# Shaping a minibinder around an arginine loop

An arginine on a short loop marks this site on an Htaa domain-containing protein from Microbacterium. Nearby lies a helix bearing leucine and isoleucine side chains.

The target sequence is: MTALRWGIKKSLHEYVRSAEGSIEVADGARLDGDEVIFPADDGVEGAFTGSVRFLAHGGMMDWRLAAPHLEDGGSIVTIGGRRGARVQFASVEAGEVSLTLDGAILLGNFYAPGTALDPLRVE

The 84-residue minibinder starts as: NEEEKEKKEKKKVIEKLAELFAKNEDKIDKLIEKVKDDKKLKKIAAIMDAAGLSEFGYPNVFGFYSLETLKKLLKVVKEVFGEQ

In silico complex, binder last:
Amino acid sequence: MTALRWGIKKSLHEYVRSAEGSIEVADGARLDGDEVIFPADDGVEGAFTGSVRFLAHGGMMDWRLAAPHLEDGGSIVTIGGRRGARVQFASVEAGEVSLTLDGAILLGNFYAPGTALDPLRVE
Amino acid sequence: NEEEKEKKEKKKVIEKLAELFAKNEDKIDKLIEKVKDDKKLKKIAAIMDAAGLSEFGYPNVFGFYSLETLKKLLKVVKEVFGEQ
């Protein structure tokens, strides 16, 4: 089965662990070290399911990233809400993944817009 | 002064928005449909839906928007959620 392997940002994993928080996966996603493995969404090319949740500081950090989709020929990574709304979370240009303005807002501006994110791989 | 007055008003609007979203999570789909043709409000609604925020996260997202934008959002949210 096809899957999306993506750590989002390694430094976020490190931060959450150093803050004694938790990194939780659901909806079929799996952790492999600092990488999240999002299973394919059957019948929808470039669409994946699963979610990852970063929790720290007693809930002051509580970020959920779900159902990533590679859109516009793989140049945009969107994530989905519980009601199916999509956020353009990251852009991909020449193989480089970077955080969008909307993605930065979603992450409480913990990272600036344009911040380089981990590479992603469809496997 | 004017700056202090605006800060207080923005905080009040943010607190009301956070309360309304926390109480009405089951109505967020109605909000998404209502604002689908407003480019800015559509993005805000999508972020609120995607983030899975705890009540502590709402003020962080709302803080990035102007008072004028937040007032516009509040008006629509009150209409959609049926709150005053």

All structures and binding changes here are computed, and none has been measured. Every mutation is in the binder, and each variant is compared with the template, the best design up to that point.

## Helices 2 and 3 at the arginine loop

What is the best estimate for alanine 46 to leucine with alanine 51 to tryptophan?

Binding weakens greatly, by this estimate. Both positions lie in helix 3, where Ala46 grazes the target's Ala85, Arg86 and Val87, and Ala51 forms a backbone-to-backbone hydrogen bond with its Arg64. The variant has no dependable pose. Either larger side chain could crowd the helix away from the target.

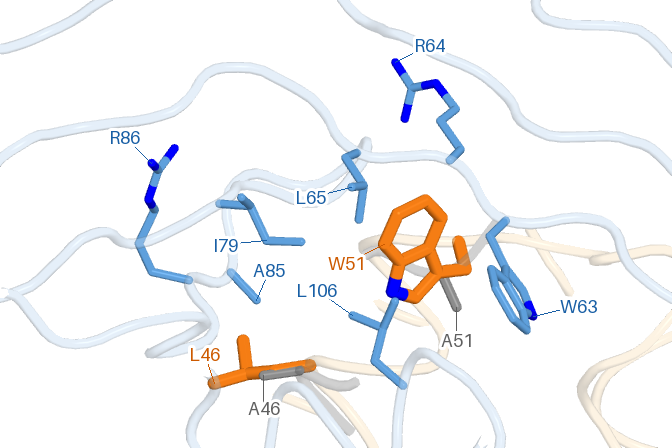
Alanine 46 to leucine and alanine 51 to tryptophan, overlaid on the template's pose near the target's Arg64, Ala85 and Arg86, with old side chains gray, new ones orange and target residues blue. Each close-up shows one of several predicted models, with close polar atoms joined by dashes; some don't hold up in repeat predictions, and the text doesn't count them.

What's the verdict on isoleucine 32 to leucine with alanine 46 to isoleucine?

Unfavourable, with much weaker predicted binding. Ile32, in helix 2, rests against the target's Arg83 and Ala85, but the variant cannot be placed reliably. Enlarging Ala46 is common to both variants so far, which suggests limited room there without proving it.

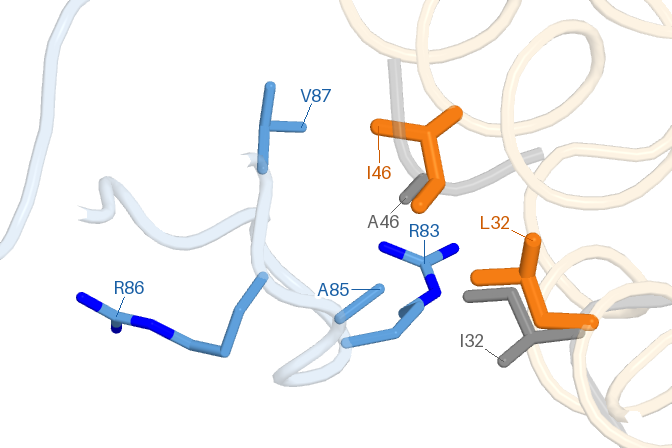
Isoleucine 32 to leucine and alanine 46 to isoleucine, overlaid on the template's pose by the target's Arg83 and Ala85 to Val87.

Does binding get better or worse with alanine 46 to tyrosine and aspartate 49 to histidine?

Far worse, the prediction says. Asp49, in helix 3, hydrogen-bonds to the backbone of the target's Arg82, Arg83 and Ala85. A short, negative side chain suits backbone NH groups in a positively charged loop. Histidine lacks that charge while tyrosine adds bulk at 46, and no clear binding mode emerges.

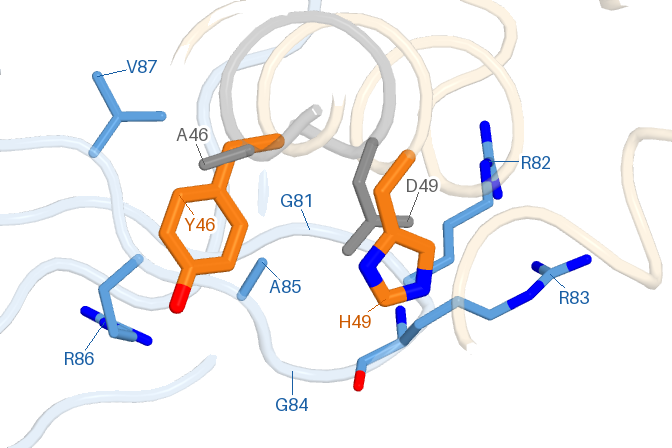
Alanine 46 to tyrosine and aspartate 49 to histidine, overlaid on the template's pose along the target's Gly81 to Val87.

## The hydrophobic patch beside the loop

Would isoleucine 28 to leucine with alanine 50 to isoleucine strengthen, weaken or preserve binding?

Strengthen it, by this estimate, and both mutations enter the template. Position 28, in helix 2, leans on the target's Arg83 before and after. In helix 3, Ala50 only skims the surface, whereas Ile50 nestles against the target's Ile79, Gly80, Val87 and Leu106. Filling this space plausibly helps, although the mutations are not tested apart. Meanwhile, the binder's Ile47 and Tyr65 lose their packing against the target's Val87 and Ile105, respectively.

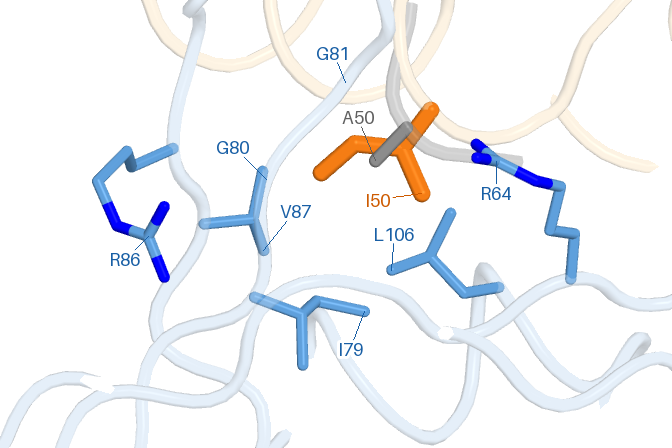
Alanine 50 to isoleucine among the target's Ile79, Gly80, Val87 and Leu106.

What's the verdict on glutamate 25 to methionine with isoleucine 47 to arginine?

Strongly unfavourable in the prediction. The backbone of Glu25, in a binder loop, hydrogen-bonds to the target's Arg83, and Ile47, in helix 3, lies against its Asp102, Ile105 and Leu106. The variant's position is unresolved. Arginine may suit that largely greasy spot poorly, and methionine removes a negative charge near the target's arginines.

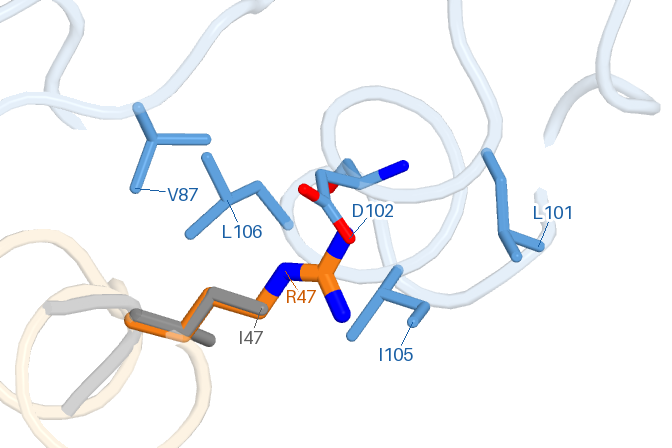
Isoleucine 47 to arginine, overlaid on the template's pose near the target's Asp102, Ile105 and Leu106.

Is binding better or worse with isoleucine 50 to phenylalanine and phenylalanine 64 to threonine?

Most likely much worse, with no trustworthy pose computed. A rigid ring may not fit where Ile50 meets the target's Val87 and Leu106. In helix 4, small, polar threonine probably cannot cover the target's Ile105 and Asn109 as Phe64 does.

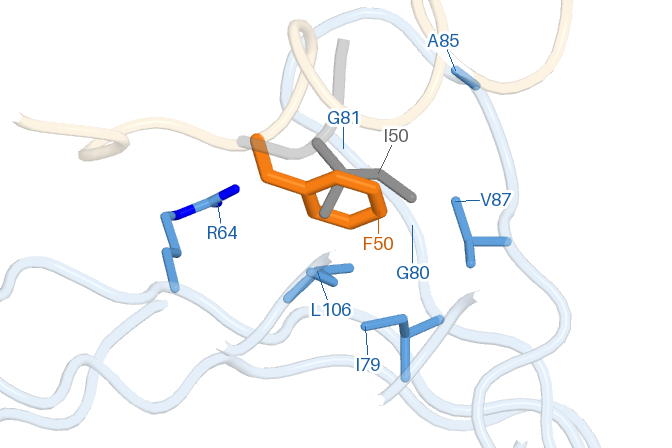
Isoleucine 50 to phenylalanine near the target's Ile79, Val87 and Leu106.

What is the estimated effect of aspartate 49 to lysine with isoleucine 50 to glutamate?

Binding weakens sharply, by this estimate. The pair replaces both the aspartate that bonds to the target's loop and the isoleucine that meets its hydrophobic patch. Lysine could be repelled by the target's Arg82 and Arg83, but without a reliable pose, glutamate's own effect is unknown.

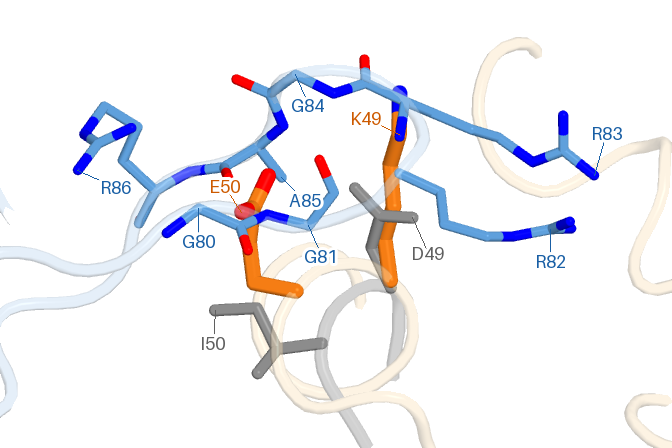
Aspartate 49 to lysine and isoleucine 50 to glutamate, overlaid on the template's pose along the target's Gly80 to Arg86.

## Across the loop and the target's helix

What's the verdict on aspartate 26 to leucine with aspartate 29 to glutamine?

Neutral: predicted binding is about the same, and the template stands. Position 26, in a loop, makes no lasting contact with either side chain. Position 29, in helix 2, merely brushes the target's Arg83 in both cases. These peripheral charges appear dispensable.

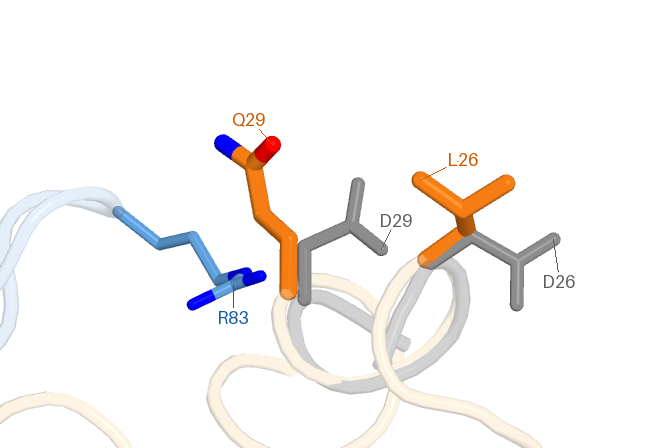
Aspartate 26 to leucine and aspartate 29 to glutamine, with the target's Arg83.

Does binding get better or worse with valine 61 to alanine and tyrosine 65 to glutamine?

Much worse, according to the model. Val61, in helix 4, presses on the target's Ile105, which Tyr65 touches lightly from the following loop. Both mutations remove nonpolar surface around that isoleucine, which may be why the variant has no settled placement.

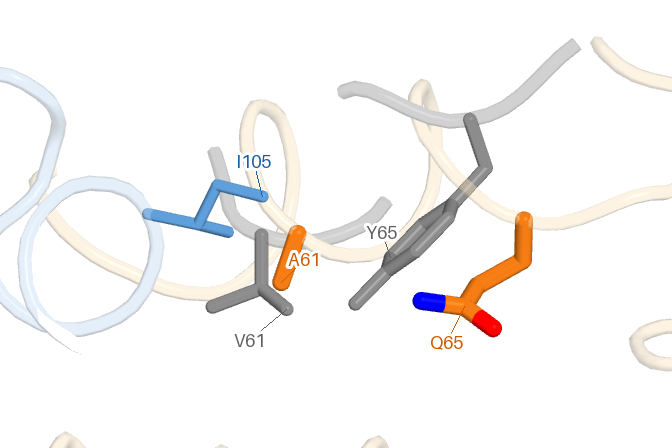
Valine 61 to alanine and tyrosine 65 to glutamine beside the target's Ile105.

Would lysine 12 to glutamate with aspartate 49 to glutamate strengthen, weaken or preserve binding?

Weaken it greatly, by this estimate, leaving the pose uncertain. Lys12, in helix 1, has no regular contact with the target, so suspicion falls on position 49. Glutamate keeps the charge, but its extra carbon may push the carboxylate past the target backbone groups that Asp49 reaches.

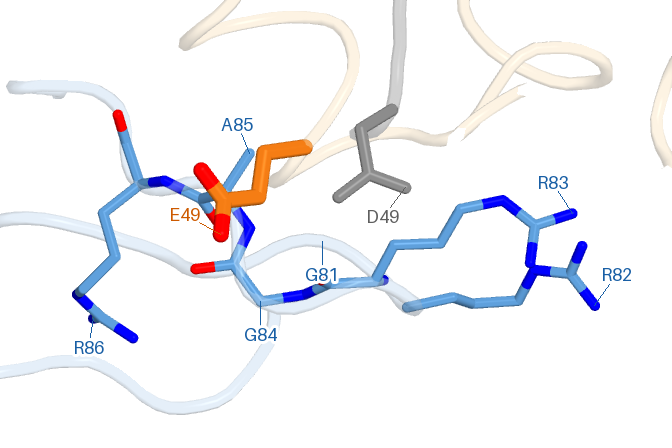
Aspartate 49 to glutamate, overlaid on the template's pose along the target's Gly81 to Arg86.

What's the verdict on isoleucine 32 to glutamate with valine 61 to tryptophan?

Very unfavourable for predicted binding. Ile32 now sits against the target's Ala85, and Val61 against its Ile105. The variant yields no credible arrangement. A charge may be unwelcome at the first contact, or tryptophan too large for the second.

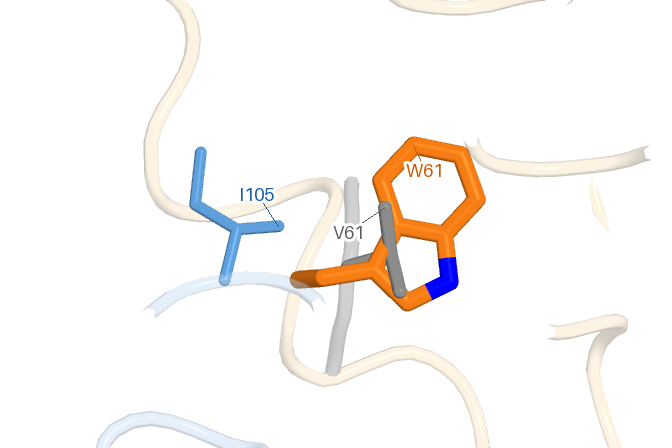
Valine 61 to tryptophan, overlaid on the template's pose at the target's Ile105.

Is binding better or worse with isoleucine 32 to tryptophan and tyrosine 65 to valine?

Most likely far worse, and the modelled docking is unreliable. Tryptophan could disturb the fit of Ile32 against the target's Ala85, while valine shortens the reach toward its Ile105. Both remain hydrophobic, so shape may matter as much as greasiness.

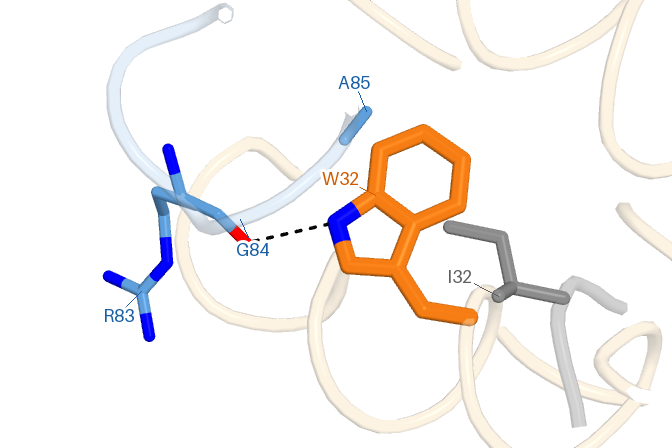
Isoleucine 32 to tryptophan near the target's Arg83, Gly84 and Ala85.

What is the best estimate for phenylalanine 64 to tyrosine with tyrosine 65 to methionine?

Binding weakens, by this estimate, though less severely. Tyrosine adds a hydroxyl to the ring that meets the target's Ile105 and Asn109, and methionine replaces the ring grazing Ile105. The pose is again doubtful, so neither mutation can be singled out.

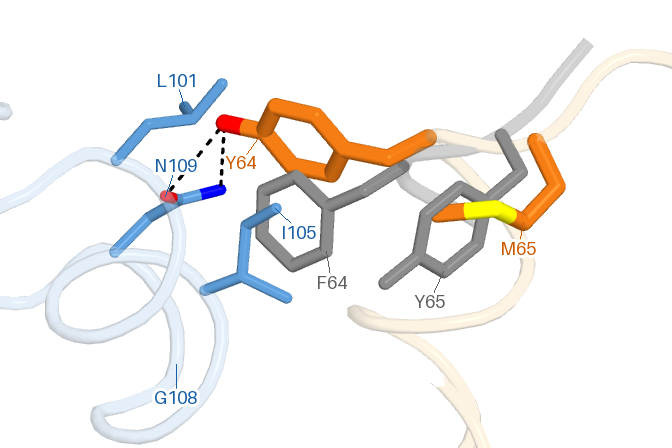
Phenylalanine 64 to tyrosine and tyrosine 65 to methionine near the target's Leu101, Ile105, Gly108 and Asn109.

## Helix 3 and the supporting scaffold

What's the verdict on aspartate 49 to tyrosine with alanine 51 to leucine?

Unfavourable, with a large predicted loss and no convincing pose. Tyrosine removes the carboxylate that bonds to the target's loop, and leucine adds bulk where Ala51 now skims its Leu106. Every replacement of Asp49 has fared badly, though always alongside another mutation.

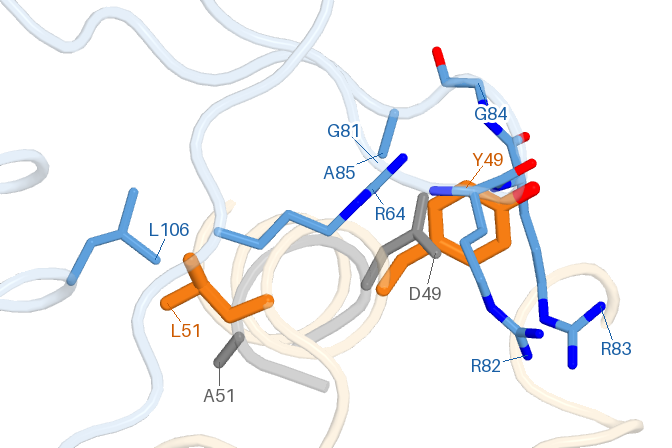
Aspartate 49 to tyrosine and alanine 51 to leucine, overlaid on the template's pose near the target's Gly81 to Ala85 and Leu106.

Does binding get better or worse with lysine 12 to glutamate and leucine 20 to tyrosine?

Better, the prediction says, and both mutations join the template. These helix 1 positions make no consistent target contact before or after, so the contacts do not explain the gain. Glu12 is evidently tolerated here, which further implicates Glu49 in their earlier pairing.

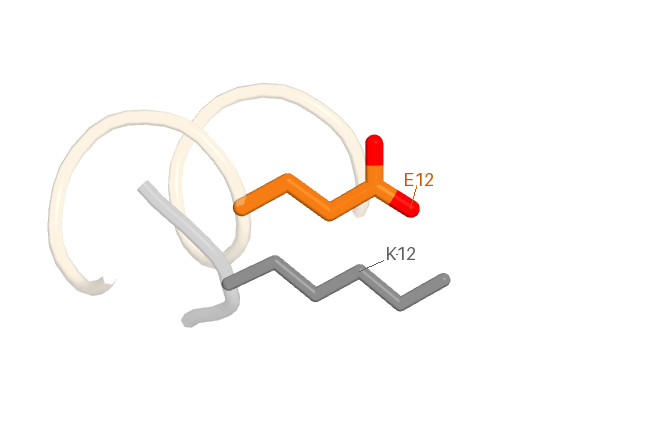
Lysine 12 to glutamate, with no target residue near enough to draw.

Would isoleucine 50 to glutamate with proline 59 to lysine strengthen, weaken or preserve binding?

Strengthen it greatly, by this estimate, and both are kept. The pose shifts. Glu50 gives up isoleucine's packing on the target's Ile79, Gly80 and Val87, retains Leu106, and hydrogen-bonds to the backbone of its Gly81, Arg83, Gly84 and Ala85. The loop seems to cradle the carboxylate.

The binder's Asp49 loses its hydrogen bond to the target's Arg82 backbone but now forms salt bridges with Arg82 and Arg83. The binder's Glu25 also pairs with that Arg82, and its Ile47 regains the target's Val87, while its Leu28 leaves the target's Arg83.

Position 59, in helix 4, has no sustained target contact either way, but replacing proline could alter the helix, so credit remains shared. Glu50 fared badly beside Lys49 in an earlier template, suggesting that its value depends on its surroundings.

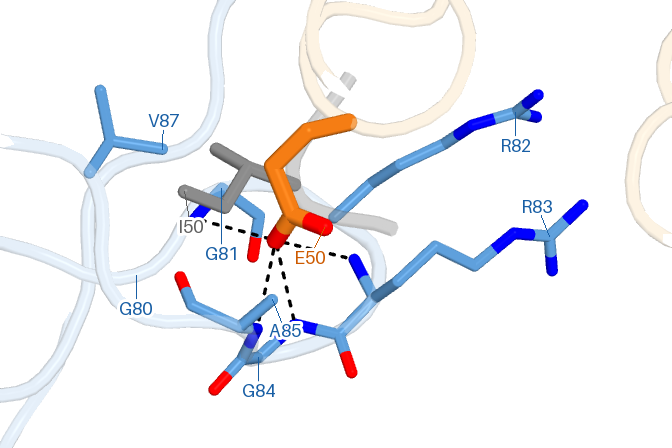
Isoleucine 50 to glutamate beside the target's Gly80 to Ala85 and Val87.

## The whole interface

The best design carries Glu12, Tyr20, Leu28, Glu50 and Lys59. Its interface is confidently modelled, and it is predicted to bind far better than the starting design.

Its sequence is: NEEEKEKKEKKEVIEKLAEYFAKNEDKLDKLIEKVKDDKKLKKIAAIMDEAGLSEFGYKNVFGFYSLETLKKLLKVVKEVFGEQ

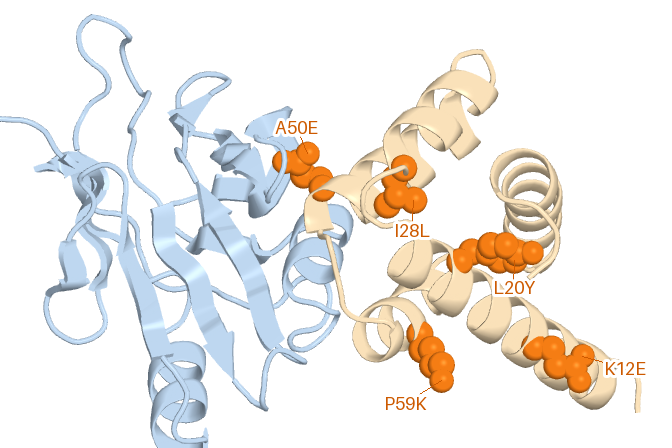
The final complex, with the target pale blue, the binder pale orange and side chains that differ from the start as orange spheres.

What does this target want from a binder?

At the target's arginine loop, the predictions favor acidic side chains: glutamate at 50 to engage the backbone, with aspartate at 49 and glutamate at 25 to pair with the arginines. Around the target's Ile105 and Leu106, they favor nonpolar cover from the binder's Ile47, Met48, Ala51, Val61, Phe64 and Tyr65. At the edge, the binder's Ser54 and Phe56 meet the target's Met60.

The paired mutations argue, with less certainty about any single position, for keeping alanine at 46 and 51 and isoleucine at 32. They caution against replacing Asp49, even with glutamate, putting a positive charge at 47, crowding 50 or 61 with a large ring, or stripping the hydrophobic cover from the target's Ile105.